User: My target is a DUF7718 domain-containing protein, and I have a 63-residue minibinder for it.

Target: MRITKERIWVHKNEVLDSIEVLEGNKIQFFSYTYKVLSEGSWVPLVRFDNWEIGPHFDKYDENGSLLEQKPCPKKSLKQVAGLVKEFRKNLLTMDISAL

Starting binder: QPRKSLADLFVEFLERNLGIAPNPPPSDLPPDLQEIGRRHGGKPWDPEPERDVRALIERRRRQ

Co-folded model of the target and the binder:
């Protein structure tokens, strides 16, 4: 059993932090947290994990307090990174439409 | 009127793009990891949950 950590830069001042606990090649526990840099601190937005209960994602407020937990199918780090990158692509479209 | 936060927008994106199951699959964590998770539920990982997991790893290595 071992712990691995990784940080993926998904946009300027935005990261996806990964923590995994593995048994051999099997991921037993995972935590993938999408964070933004705000005023010198990394602020979590959403975390995907299987902590305490089955797979879900957590939504946080601007102070780092848990607002919501929603069940979701298990996601790999690659899948979560893909979701964040696709979101960033769609966010650019939304910004343009506000004009 | 405050604009939607980035977290609000990402969650809306997730809800549109994921099939959100009404009942999550049961946890498949080993009991020891589940207990550590319950004790620290809702907290960001580090440093207390990691310390407990590392202690568990050390205990198992002695077998």
């Amino acid at each position: 059993m071992r712990i691995t950590k990784e940080r993926i830069w998904v946009h300027k001042n935005e990261v996806l932090d990964s923590i995994e606990v593995l048994e051999g090649n099997k991921i037993q526990f995972f935590s993938y947290t999408y964070k933004v840099l705000s005023e010198g601190s990394w602020v979590p937005l959403v975390r995907f994990d299987n902590w305490e209960i089955g797979p879900h994602f957590d939504k946080y407020d601007e102070n780092g307090s848990l607002l919501e937990q929603k069940p979701c199918p298990k996601k790999s780090l690659k899948q979560v990174a893909g979701l964040v990158k696709e979101f960033r692509k769609n966010l650019l479209t939304m910004d343009i439409s506000a004009l | 009127q405050p604009r939607k936060s980035l977290a609000d927008l990402f969650v809306e994106f997730l809800e549109r793009n994921l099939g959100i199951a009404p009942n999550p699959p049961p946890s498949d964590l080993p009991p020891d990891l589940q207990e550590i998770g319950r004790r620290h539920g809702g907290k960001p990982w580090d440093p207390e949950p990691e310390r407990d997991v590392r202690a568990l790893i050390e205990r198992r290595r002695r077998q």

What is the site like?

Expert: It spans the target's strands, nearby loops and a helix. Binder helix 1 lays L6, F10 and L14 against a hydrophobic patch that includes target L45, F48, F57 and F87. The binder's loops and helices 2 and 3 reach around to target I3, F29 and W51. All structures and effects here are computed predictions, with no binding measurements behind them.

User: What happens with the binder mutant F10Y+D28E+L33E+R38P?

Expert: Predicted affinity falls sharply, and no reliable binding mode emerges. Binder F10 sits among target Y34, V46, F48, V84 and F87, where a tyrosine hydroxyl may be hard to bury. The other three positions make little or no contact, although proline at 38 could disrupt helix 2. No single mutation can be blamed.

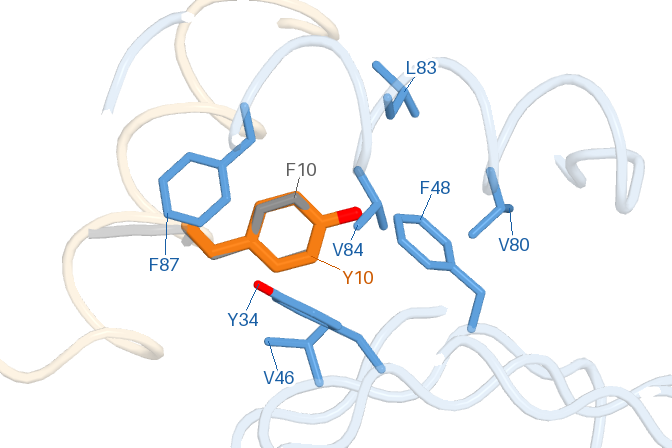
F10Y is shown by target Y34, F48 and F87, with the old side chain gray, the new one orange and target residues blue. Only one of the repeated predictions is pictured each time, with dashes for its possible hydrogen bonds; the text goes by what most predictions agree on, which may be fewer bonds.

User: And L29P+G37V+K43N+W45Y?

Expert: Computed binding goes far down, leaving the binder's placement uncertain. In the starting design, loop residues L29 and W45 both rest on target F29, while G37 and K43 make backbone hydrogen bonds to target W51 and R47. Disturbing these neighboring contacts together may be too much. The starting design stays.

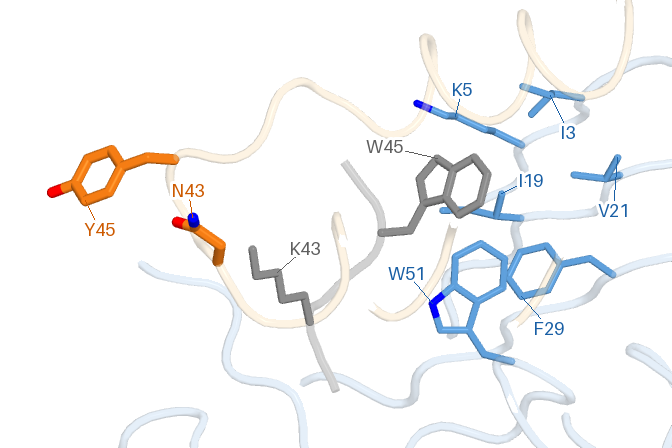
W45Y and K43N appear with target I19, F29 and W51.

User: What about P24F+Q34H?

Expert: Predicted affinity rises, making this the best design so far. Binder loop residue P24 touches only target P71, whereas the larger phenylalanine also reaches I53, H56, Q69 and K70. In helix 2, Q34 has no steady partner, but histidine lies against target E52 and hydrogen-bonds to its backbone. Either gain may offset the lost contacts of binder L29 with target Q28 and binder K43 with target R47. Both mutations carry forward.

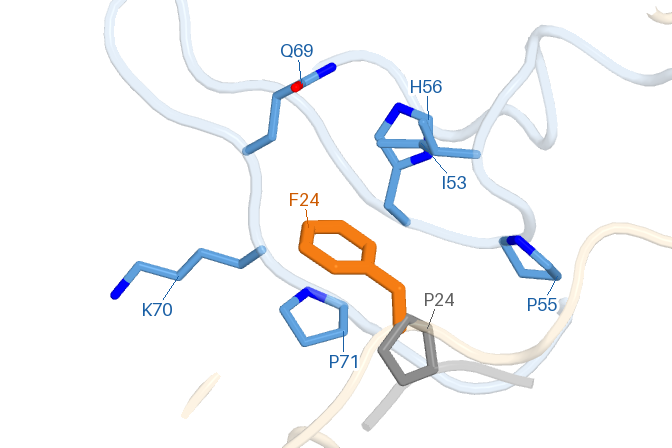
P24F is drawn with target I53, H56, Q69, K70 and P71.

User: How does adding L29V+G37L go?

Expert: The modelled interaction gets much weaker. Binder L29 nestles against target F29, N50 and W51, but the binder shifts and valine only grazes target E52 and Q69. In helix 2, L37 finds target I19, while H34 loses its hold on target E52. The loss may reflect the whole rearrangement more than either side chain, and the mutant is dropped.

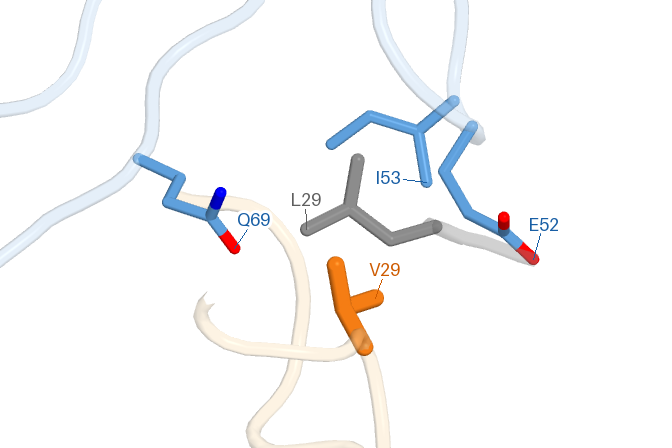
L29V is shown with target E52, I53 and Q69.

User: What does P30T+P44H do?

Expert: It is expected to reduce affinity greatly, with no dependable complex predicted. Binder P30 rests on target Q28, and P44 only brushes target R47. Such modest contacts explain little, though the rigid prolines may help shape their loops. Both stay.

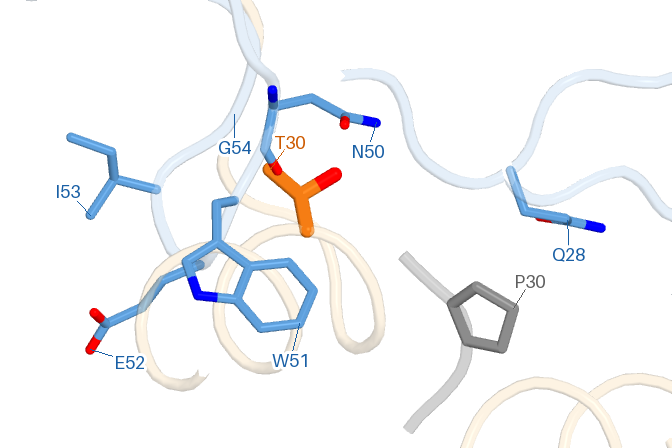
P30T appears with target Q28, N50 and W51.

User: And P25R+G37L+W45E+P49F?

Expert: Computed binding goes up, and this becomes the best design so far. Binder loop residue 45 trades packing on target I19 and F29 for a hydrogen bond to T33 and a salt bridge with R47. Binder L37 now covers target F29 and W51, and F49 in helix 3 gains contact with F29, perhaps replacing the tryptophan's hydrophobic cover. Binder residue 25 exchanges packing on target P55 for backbone hydrogen bonds with I53 and G54, plausibly helped by the backbone NH that proline lacks. The credit is shared, and G37L evidently fares differently with different companions.

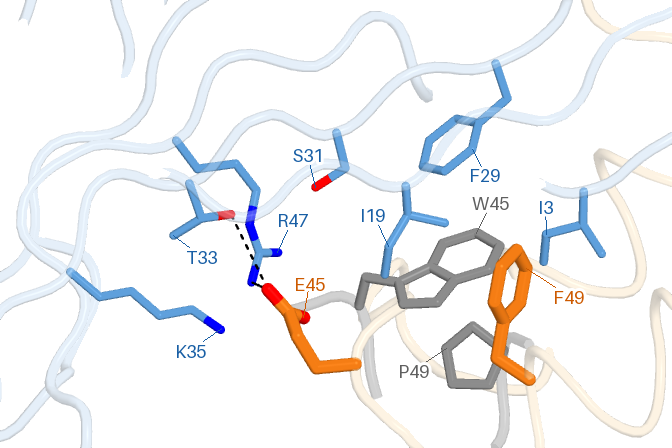
W45E and P49F are shown with target F29, T33 and R47.

User: What about L14R+L33Q?

Expert: Predicted affinity drops steeply, and the binder has no clear placement. L14 in helix 1 lies on target F48 and F57, and L33 in helix 2 on target V21. Charged or polar replacements probably suit these greasy surfaces poorly, so both leucines remain.

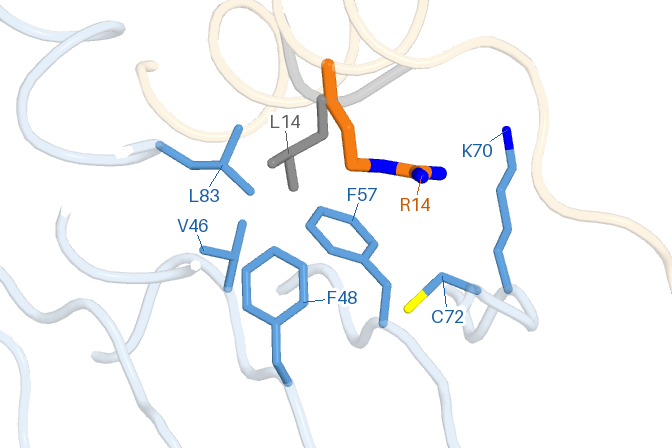
L14R is drawn among target F48, F57 and L83.

User: How does N17R+L29V fare?

Expert: The modelled interaction gets stronger, and both mutations are kept. In helix 1, N17 hardly reaches target L83, whereas the longer, positive arginine forms a salt bridge with target E86. Binder residue 29 moves from target Q28 and F29 to F29, N50 and W51. Nearby, binder S27 gains a hydrogen bond to the target N50 backbone, while backbone bonds to target E52 and I53 disappear. Given the earlier L29V mutant, the valine may depend on its surroundings or simply be tolerated alongside R17.

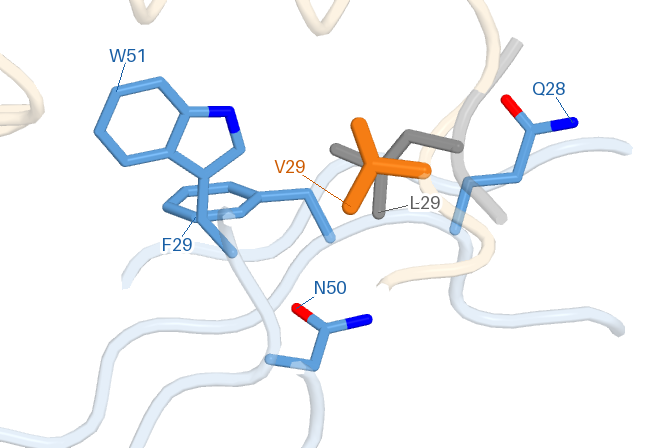
L29V appears with target Q28, F29, N50 and W51.

User: What follows from E45Q+I57F?

Expert: Computed binding goes down a long way, so neither is kept. Neutral glutamine gives up the loop's salt bridge with target R47 and only skims K5. In helix 3, I57 sits on target M1 and R2, while phenylalanine meets M1, V21, F29 and W51 as the binder shifts. Binder R25 and S27 lose their hydrogen bonds, a cost the new packing apparently fails to repay.

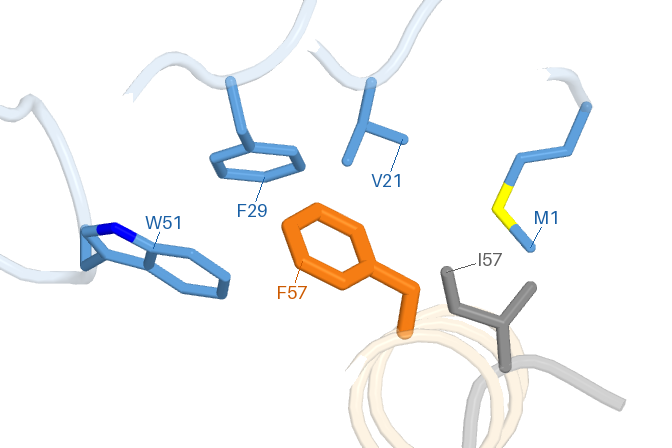
I57F is shown with target M1, V21, F29 and W51.

User: And L6K+R54S?

Expert: This pair is expected to reduce affinity severely, and no trustworthy arrangement is found. L6 in helix 1 contacts target L45 and F87, an unlikely home for a charge. R54 in helix 3 leans on target I3, which serine may be too short to reach. The mutant is set aside.

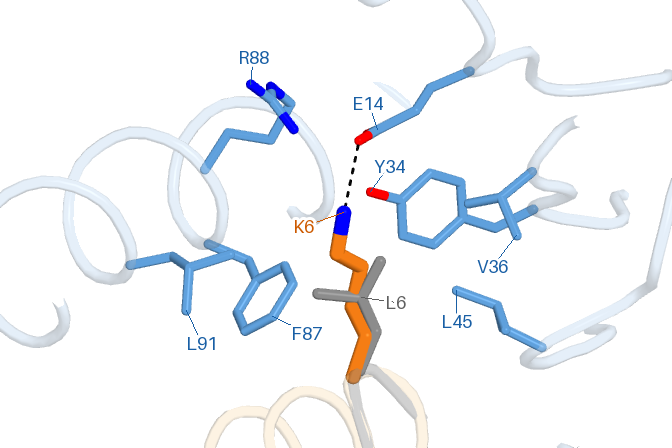
L6K is drawn with target L45, F87 and L91.

User: What about D8E+L33A?

Expert: The modelled interaction becomes far weaker, without a credible bound structure. D8 in helix 1 pairs with target K59, and glutamate keeps that charge with a longer reach. Alanine removes most of the side chain that binder L33 lays on target V21 and F29. That seems the likelier cause, as every mutant replacing L33 fares badly, but none changes it alone. Neither mutation stays.

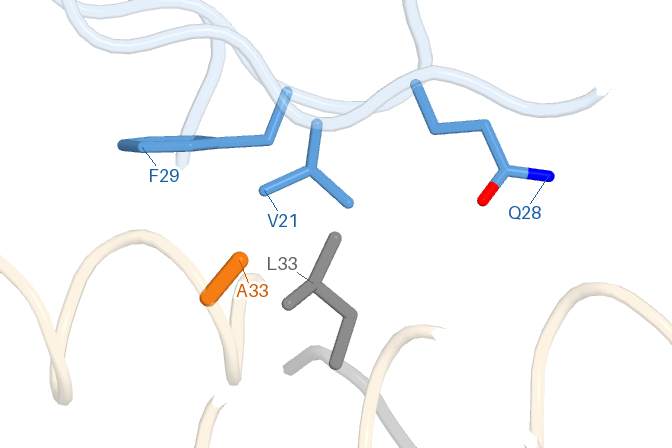
L33A appears with target V21, Q28 and F29.

User: How about A7Q+R25T?

Expert: Predicted affinity falls, so the best design so far stands. Glutamine in helix 1 touches target L45 and K59 just as alanine does, and threonine keeps the loop's backbone hydrogen bond with target G54. Binder F10 loses contact with target F48, which may mean helix 1 sits less snugly, but the contacts at the mutated positions don't explain the result.

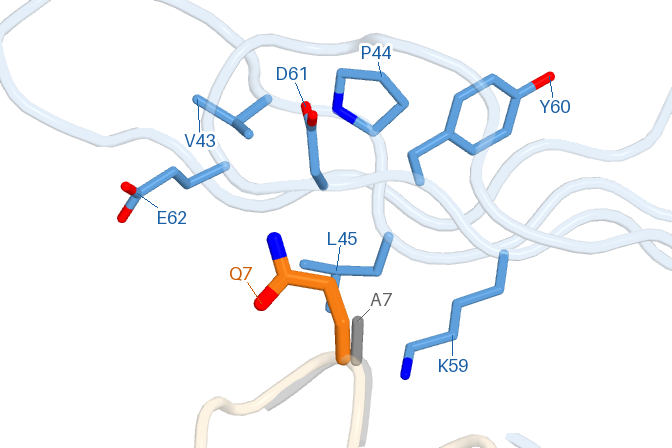
A7Q is shown with target L45, K59 and Y60.

User: What does A21D+K43N do?

Expert: It is expected to enhance affinity, and both loop mutations carry forward. Binder A21 touches target P71, and aspartate adds P73. Binder residue 43 goes from no steady contact to a faint one with target R47. Elsewhere, binder V11, R25 and P44 gain packing on target K70, P73 and S31 respectively, though F24 loses target Q69. With no new salt bridge, a subtly better overall fit is a plausible reason.

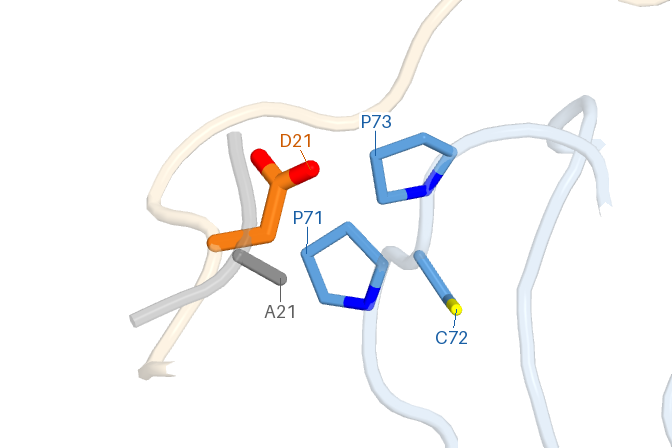
A21D is drawn beside target P71, C72 and P73.

User: And K4F+L37Y?

Expert: Computed binding goes down, and the mutant is discarded. Binder loop position 4 has no stable target contact with either side chain. L37 spans target F29 and W51, whereas tyrosine keeps only W51. Neighboring binder H34 also switches its hydrogen bond from target W51 to the E52 backbone. The bulkier ring may fit this surface less well than leucine.

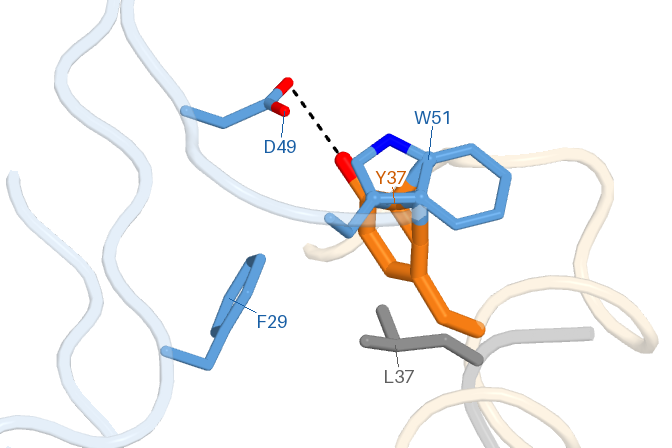
L37Y appears with target F29, D49 and W51.

User: What happens with R3Y+S27E?

Expert: Predicted affinity falls markedly, so neither is adopted. Binder position 3 has no steady partner before or after. In the loop, S27 hydrogen-bonds to the target N50 backbone and rests on E52. Glutamate still bonds to N50, touches target P55 and forms a salt bridge with K74. However, binder F10, V11 and L14 each lose packing, and binder E15 comes close to the like-charged target E68. Accommodating the longer side chain may unsettle helix 1.

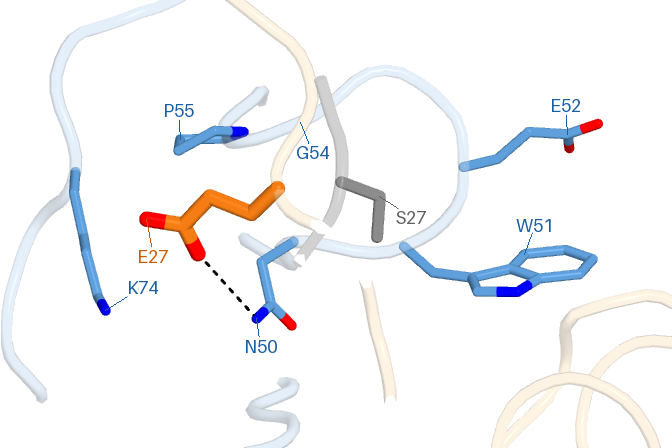
S27E is shown with target N50, P55 and K74.

User: And N23D+R25G+N43L+I57T?

Expert: The modelled interaction weakens greatly, and none of these is kept. Binder loop positions 23 and 43 remain marginal contacts. Glycine at 25 retains the backbone bond with target G54 but loses packing on P73, and may loosen the loop. Threonine at 57 gains a hydrogen bond to the target M1 backbone but loses R2. Binder V29 also comes off target F29 and W51, so the causes can't be separated.

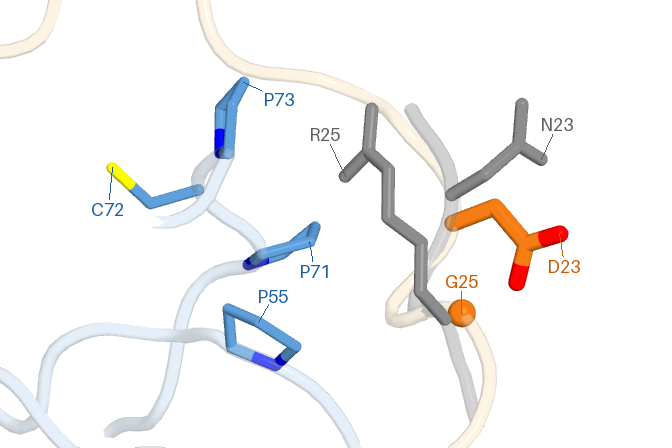
R25G and N23D are drawn with target P55, P71 and P73.

User: Which design is best overall?

Expert: It is the one carrying N17R+A21D+P24F+P25R+L29V+Q34H+G37L+K43N+W45E+P49F, whose predicted affinity is far above that of the start.

Final binder: QPRKSLADLFVEFLERRLGIDPNFRPSDVPPDLHEILRRHGGNPEDPEFERDVRALIERRRRQ

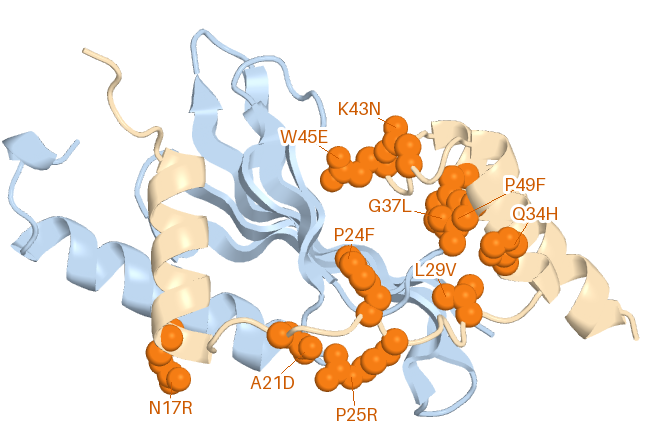
The final complex shows the target in pale blue and the binder in pale orange, with side chains that differ from the start as orange spheres.

User: So what does this target want from a binder?

Expert: The predictions favor a hydrophobic face on helix 1, with binder L6, F10 and L14 covering target L45, F48, F57 and F87. Around it, binder D8, E15 and R17 pair with the opposite charges of target K59, K70 and E86.

In the following loop, they favor an aromatic residue at 24, a backbone at 25 that can bond to target G54, and a small polar serine at 27. Binder V29, L33, L37 and F49 supply nonpolar cover around target F29 and W51, with H34 hydrogen-bonding to W51. An acidic residue at binder position 45 complements target K35 and R47.

The predictions argue against adding polarity at binder positions 6, 10, 14 and 33, shrinking L33, enlarging S27 or L37, or replacing P30 and P44. Because the mutations come in groups, each of these preferences is an inference. A new local contact appears to be worth little when the established packing and hydrogen bonds elsewhere come apart.